# Nanobody interface review: a RelE/ParE family toxin

The target was a bacterial type II toxin-antitoxin system RelE/ParE family toxin.

Target sequence: MIKLRWTTQAVDDLEAIRSFIGNDSVAYADLVVARLLEAVKRLEHFPRSGRTVPELSDPQLREIIESPYRIVYRVRNETVEILTVFRASRLMPSVLGD

Starting nanobody sequence: QVQLVESGGGVVQPGRSLRLSCAASGFTVRLYNIGWYRQAPGKQRELVASINILGSSLYYADSVKGRFTISRDNSKNTMYLQMNSLKPEDTAVYYCAKEKADTDDDEIDVWGQGTQVTVSS

Folding the sequences together gives this model.
């Protein structure tokens, strides 16, 4: 069975998303977070369902789209690592290059 | 600032029920692994129950399995421990605790102050 790992960056991204939307609607913020978590949960069964990340050259990096968000993850050694979650219109966070 | 505040402890007879609450502030409770721990006098603090970030994976110590239920209410940013069929050996101070964000790091980030549960006839 695939193990999910959440990185600090990914959790911080979810907190930021919730806080930003929550300024207008806490209920909608919670709905968005729930959708993102459900999308990640599907990776436990379908770890390669995301596409390779087009702007990066690392073939282990994949993404799924939960519009308007991109969820970037890596598949390694039966582990899915959730690396970052950000709006699709924004530049890829530099933390992935580390 | 990040805080966890437990409540709901008390003195009850064996076989009765209690519900503990853990109110969180300064962070979103659903985004972290959070658990209940307990410490009886002269014993080491032990993990009793925990819930993961997805809310789908629940852990229970063998001594409480089938009697205790962990849950959370995301709208109140609060975690609960429902304790049924209480036994004298459940007597302890109960703490809620938040793990650090990275789920490969099982280190506890924040502890609550604790709430006393006493089960005696």

All structures described here were computed models, and the binding outcomes drawn from them were predictions, not measurements.

## The CDR1 and CDR2 loops

Leu58→Ile, in the nanobody's CDR2 (numbering is sequential along each chain), left predicted binding essentially unchanged. Neither side chain made steady contact with the target. Elsewhere, binder Leu54 and Ser56 picked up target Glu44, binder Ala101 lost target Thr8 and Val11, and a backbone hydrogen bond with target Trp6 passed from binder Thr103 to Asp102. These shifts may have offset one another, and the starting sequence remained the working design.

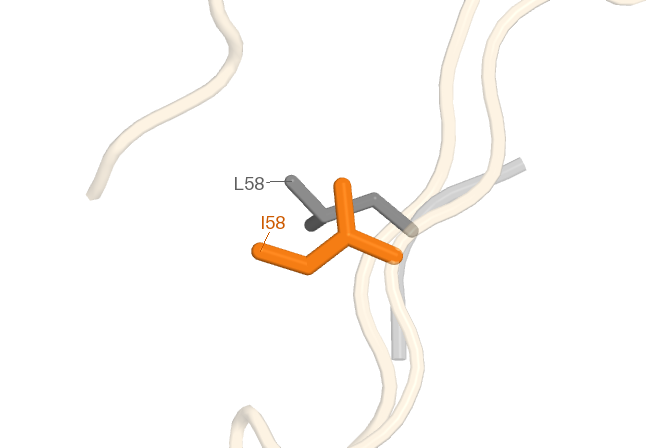
Leu58→Ile is shown with the old side chain gray and the new one orange; target residues, blue in these close-ups, are too distant to appear here. Here and below, any dashes link polar atoms that lie close in one sampled model; the discussion ignores those that don't recur across predictions.

Thr28→Gln in CDR1 greatly reduced predicted binding. Threonine had hydrogen-bonded to target Glu15 through both backbone and side chain while resting against target Arg18. The candidate could not be placed on the target with confidence, so its contacts were unknown. Glutamine's longer reach plausibly put its polar group beyond the spot that the hydroxyl had occupied.

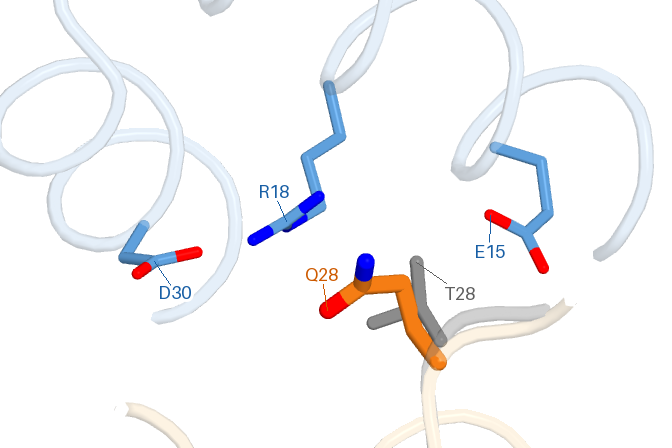
Thr28→Gln is laid onto the earlier design's pose, beside target Glu15, Arg18 and Asp30.

With Ile53→Asp in CDR2, predicted binding fell sharply. Isoleucine had lain against target Trp6, and the aspartate candidate gave no reliable complex. A carboxylate is costly to withdraw from water and was probably a poor substitute for hydrocarbon next to this aromatic residue.

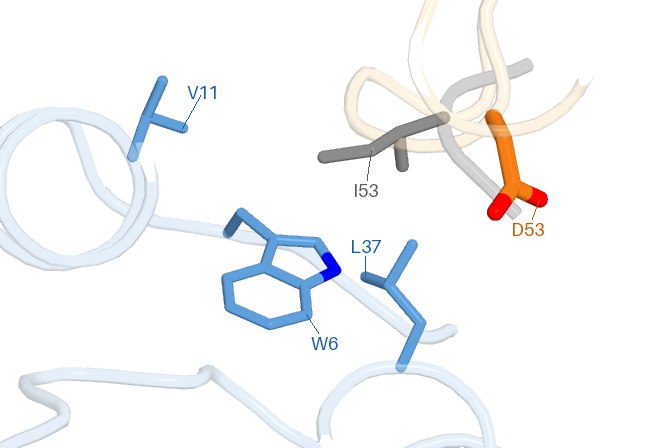
Ile53→Asp is shown with target Trp6, Val11 and Leu37.

Phe27→Tyr in CDR1 also caused a large reduction in predicted binding. Phenylalanine had only grazed target Glu15, yet adding a hydroxyl left the binding arrangement uncertain. So slight a contact did not explain the result, though an effect on the shape of CDR1 was possible.

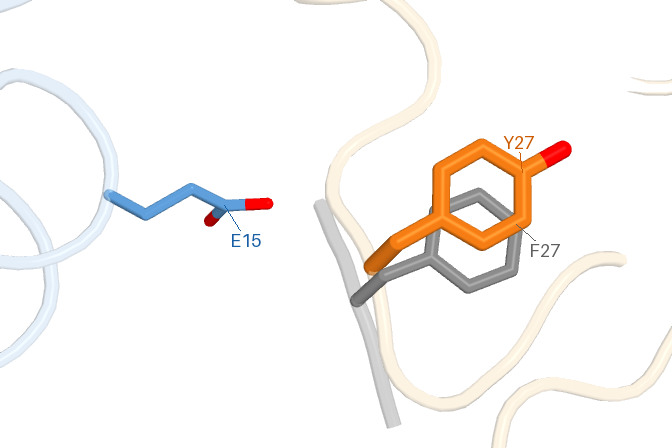
Phe27→Tyr appears next to target Glu15.

The Thr28→Ser candidate had much lower predicted binding than the working design and yielded no dependable model of the complex. Serine retained a hydroxyl that could in principle bond to target Glu15, but lacked threonine's methyl group. Together with the glutamine result, this suggested that the short, branched shape mattered, perhaps for orienting the hydroxyl or fitting against target Arg18.

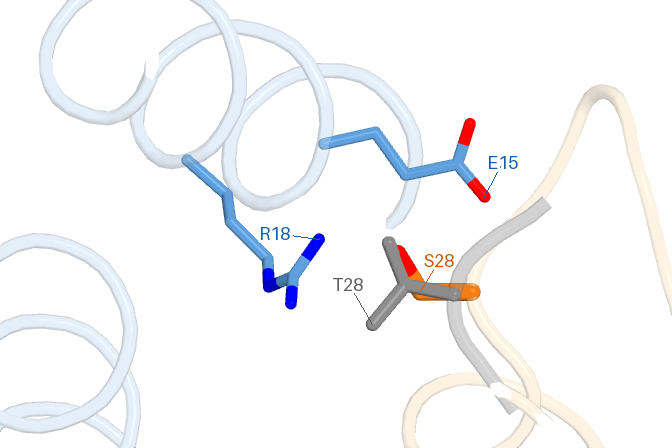
Thr28→Ser is drawn with target Glu15 and Arg18.

Predicted binding was strongly reduced by Tyr32→Trp in CDR1. Tyrosine had combined nonpolar contact with target Val11 and a hydrogen bond to target Glu15. The candidate's position was unresolved, but the bulkier indole may have been a poorer match for these neighbouring helical residues.

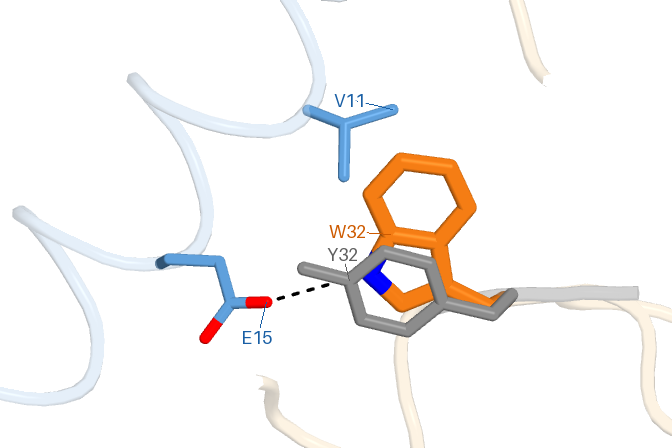
Tyr32→Trp is shown alongside target Val11 and Glu15.

## CDR3 and the base of CDR1

Asp104→Glu in CDR3 improved predicted binding, and this candidate became the working design. Aspartate had formed salt bridges with target Lys3 and Arg5 and also leaned against Arg5. Glutamate preserved the packing and salt bridge at Arg5 but no longer paired with Lys3. Its extra methylene may have allowed a more comfortable approach to the arginine, outweighing the lost pairing.

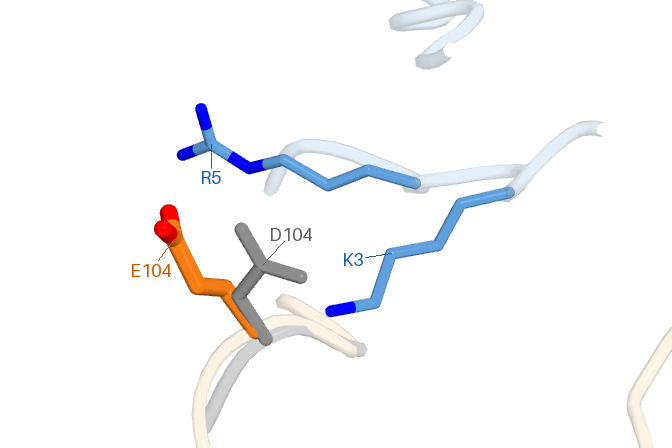
Asp104→Glu is shown with target Lys3 and Arg5.

Ile34→Thr, at the end of CDR1, improved predicted binding further and was carried forward with Glu104. Neither isoleucine nor threonine touched the target consistently, so the contacts offered no explanation. A smaller, more polar residue may have altered how the loop sat on the nanobody's framework.

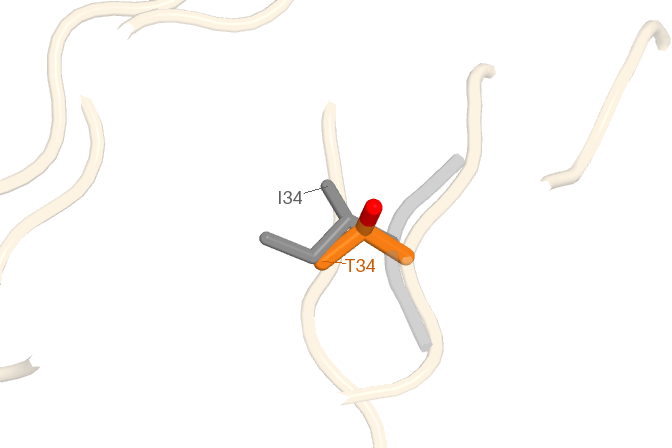
Ile34→Thr is shown with no target residue near enough to draw.

Ala101→Met in CDR3 brought a steep reduction in predicted binding. Alanine had nestled against target Thr8 and Val11, both helical residues, whereas the methionine candidate had no convincing placement. The likely reading was that this close approach left little room for a long side chain, even a nonpolar one.

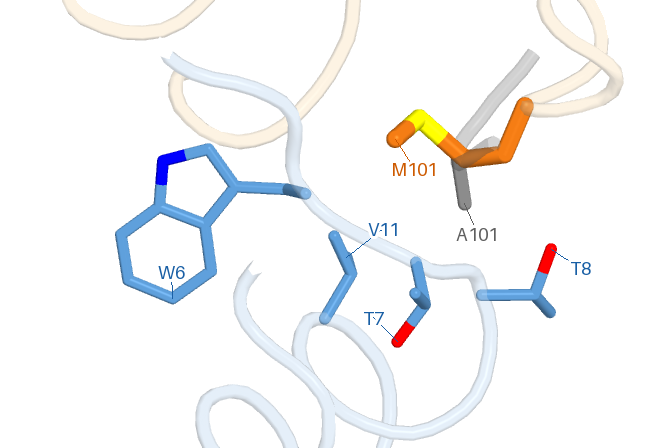
Ala101→Met appears among target Trp6, Thr7, Thr8 and Val11.

At the next CDR3 position, Asp102→Thr greatly reduced predicted binding. Aspartate had paired with target Arg5 in the starting complex, but in the working design it merely brushed target Trp6, Thr7 and Thr8. Those light contacts did not account for the loss, and the candidate gave no trustworthy complex to inspect. Removing the charge or adding a branch near the backbone could have unsettled the loop.

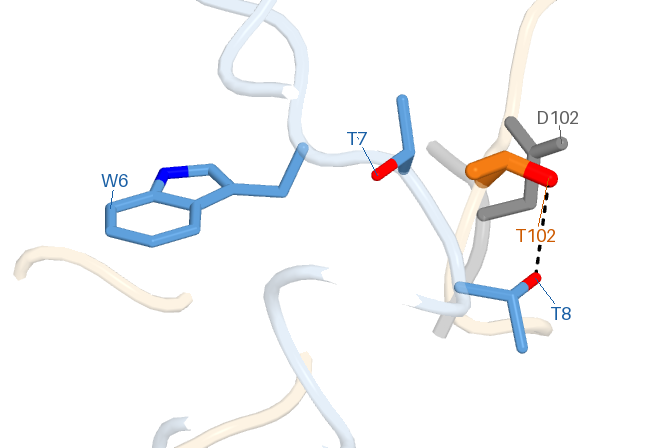
Asp102→Thr is drawn beside target Trp6, Thr7 and Thr8.

Ala101→Asn left predicted binding far below that of the working design, with no well-defined bound arrangement. It put a larger, polar amide in place of the methyl group that had met target Thr8 and Val11. Since nonpolar methionine had also fared badly, size was the simplest shared explanation.

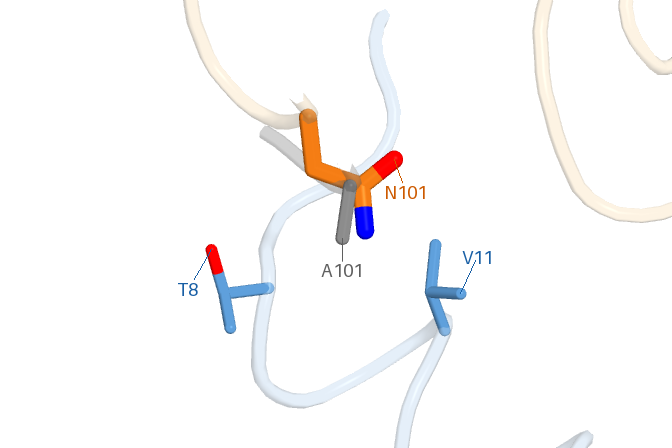
Ala101→Asn is shown with target Thr8 and Val11.

## CDR1 along the target's helices

Leu31→Val in CDR1 sharply reduced predicted binding. Leucine had reached target Leu14, Glu15 and Leu37, spanning a partly hydrophobic helical surface. Valine was nonpolar too, but probably too short to cover the same span. This remained an inference because the candidate's orientation on the target was uncertain.

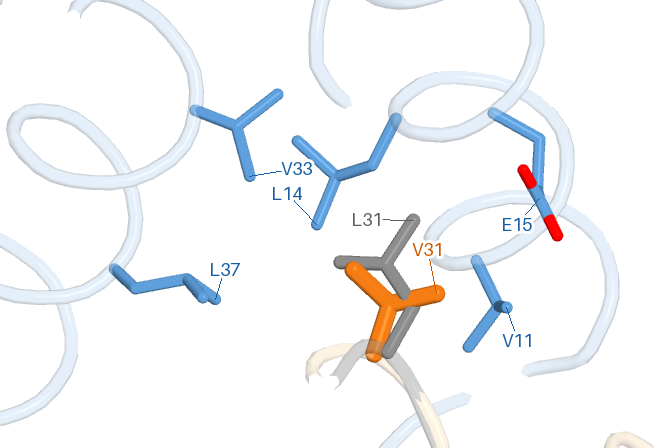
Leu31→Val is overlaid on the earlier design's pose, with target Val11, Leu14, Glu15, Val33 and Leu37.

A large reduction in predicted binding followed Arg30→Ser in CDR1, and no reliable complex emerged. Arginine had rested on target Ala34 and Leu37 without forming a salt bridge to the target. Its contribution may therefore have come from the long hydrocarbon portion of its side chain, which serine could not supply.

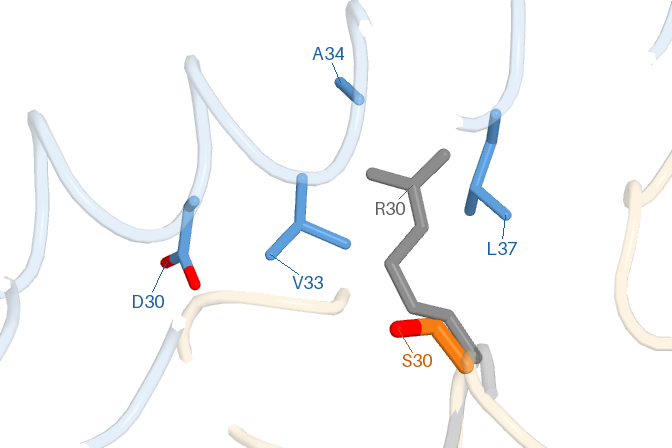
Arg30→Ser appears with target Asp30, Val33, Ala34 and Leu37.

## CDR3 and CDR2 around target Trp6

Thr103→Gln in CDR3 reduced predicted binding. Threonine had packed against target Trp6, paired with it backbone to backbone, and hydrogen-bonded to its main chain through the side chain. Glutamine held no steady target contact. Threonine's preference for extended conformations and its short reach probably suited this target strand better.

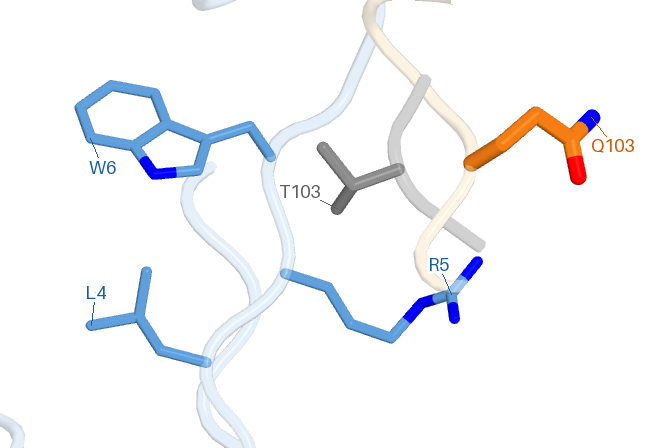
Thr103→Gln is shown beside target Leu4, Arg5 and Trp6.

Leu54→Gly in CDR2 greatly improved predicted binding and joined Thr34 and Glu104 in the working design. Leucine had contacted target Trp6, Leu37, Val40, Lys41 and Glu44, while glycine only skimmed Leu37. Its neighbours gained packing, binder Ile53 against target Leu37 and binder Ser56 against target Lys41. Meanwhile, binder Arg30 lost target Leu37, and Ser56 gave up a hydrogen bond to target Glu44. Removing bulk, or allowing backbone angles that favor glycine, may have let CDR2 settle more easily. A side chain that touched the target widely was thus not necessarily helping.

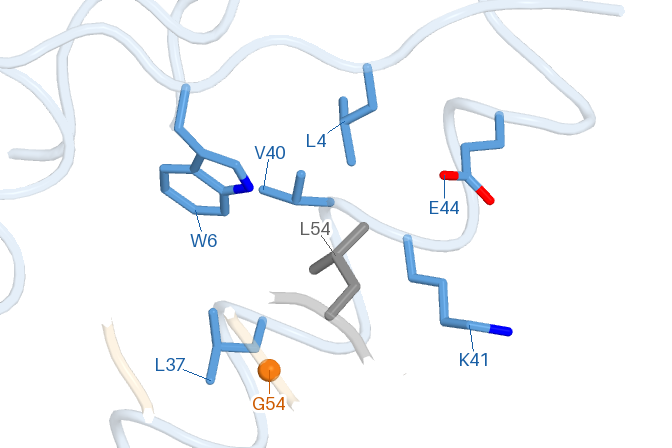
Leu54→Gly is drawn with target Leu4, Trp6, Leu37, Val40, Lys41 and Glu44.

Predicted binding dropped steeply with Asp102→Pro. In this working design, aspartate again formed a salt bridge with target Arg5, and proline exchanged it for packing against target Trp6 and Val11. Binder Thr103 also lost its backbone pairing with target Trp6, binder Ala101 its contact with target Val11, and binder Tyr32 its packing against target Glu15. Like threonine, proline removed the charge and restricted the backbone, and either effect could have been responsible.

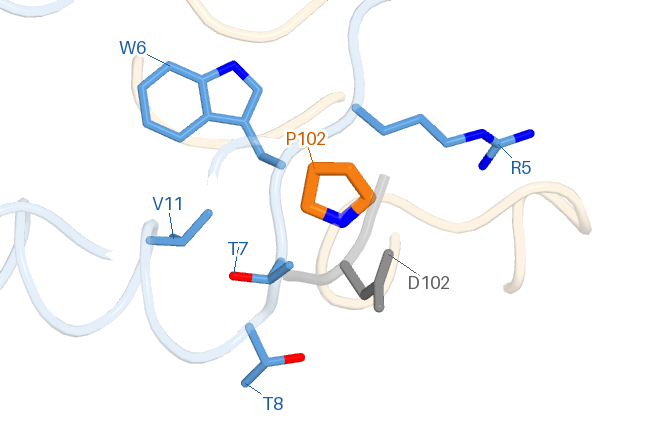
Asp102→Pro is shown among target Arg5, Trp6, Thr7, Thr8 and Val11.

## CDR1 at target Val11 and Glu15

Tyr32→Trp, now made in the updated working design, again greatly reduced predicted binding. This time the contacts could be read: tryptophan still touched target Val11 and hydrogen-bonded to target Glu15, but lacked tyrosine's packing against Glu15. In CDR3, binder Ala101 lost target Val11, and binder Thr103 lost its hydrogen bonds to target Trp6. Binder Asp102 came against target Thr7 and close to the like-charged target Glu81. The larger ring appeared to have been accommodated at the expense of CDR3.

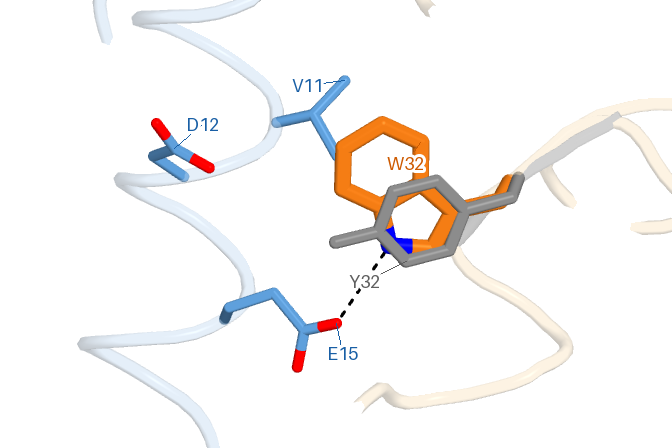
Tyr32→Trp appears with target Val11, Asp12 and Glu15.

The Tyr32→Pro candidate showed severely reduced predicted binding and could not be positioned reliably. Proline had neither the aromatic ring nor the hydroxyl with which tyrosine had engaged target Val11 and Glu15, and it may also have distorted CDR1. Alongside the tryptophan results, this pointed to a need for tyrosine's particular shape and polarity.

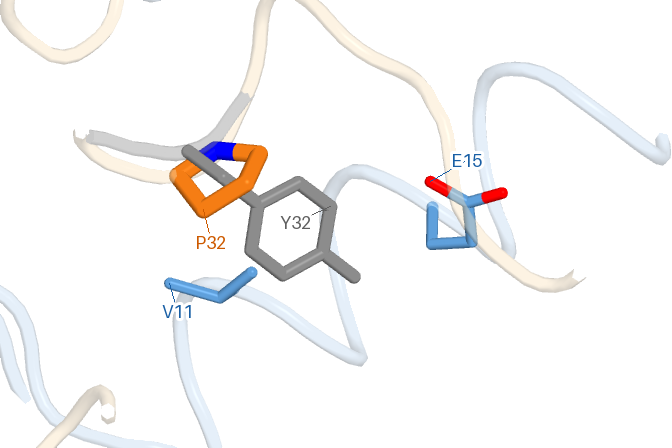
Tyr32→Pro is shown next to target Val11 and Glu15.

## The interface as a whole

The best design combined Ile34→Thr, Leu54→Gly and Asp104→Glu. Its predicted binding was greatly improved over the start, and its interface was modelled with confidence.

Final nanobody sequence: QVQLVESGGGVVQPGRSLRLSCAASGFTVRLYNTGWYRQAPGKQRELVASINIGGSSLYYADSVKGRFTISRDNSKNTMYLQMNSLKPEDTAVYYCAKEKADTEDDEIDVWGQGTQVTVSS

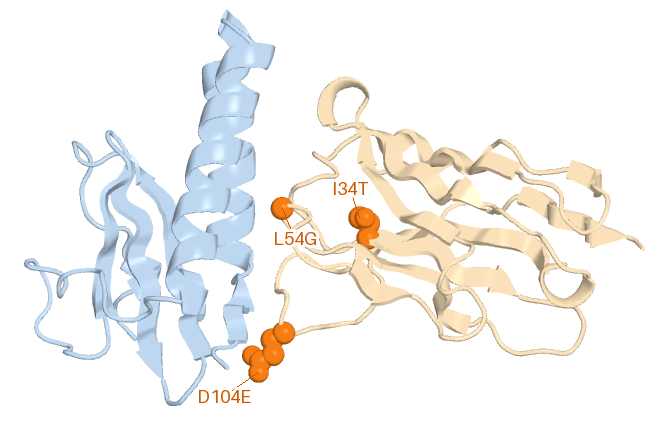
The final complex is shown with the target pale blue, the binder pale orange and the side chains that differ from the start as orange spheres.

Along the target's helices, the predictions favored a closely fitted CDR1. This meant short, branched Thr28 at target Glu15 and Arg18, long Arg30 over target Ala34, hydrophobic Leu31 across target Leu14 and Leu37, and Tyr32 linking target Val11 and Glu15. Binder Phe27 and Thr34 were also preferred, for reasons the contacts did not reveal.

In CDR2, the predictions favored nonpolar Ile53 against target Trp6 and Leu37, followed by glycine at position 54, with Ser56 reaching target Lys41. In CDR3, they favored small Ala101 against target Thr8 and Val11, Thr103 bonded to the backbone of target Trp6, and acidic Asp102 and Glu104 around target Arg5, although Glu104 also lay near the negative charge of target Glu81.

The changes to avoid, on these predictions, were added bulk at binder positions 32 and 101, shorter side chains at 30 and 31, a negative charge at 53, proline at 32, and replacement of Thr28, Asp102 or Thr103. Even conservative changes among the CDR1 residues touching the target carried a large predicted cost.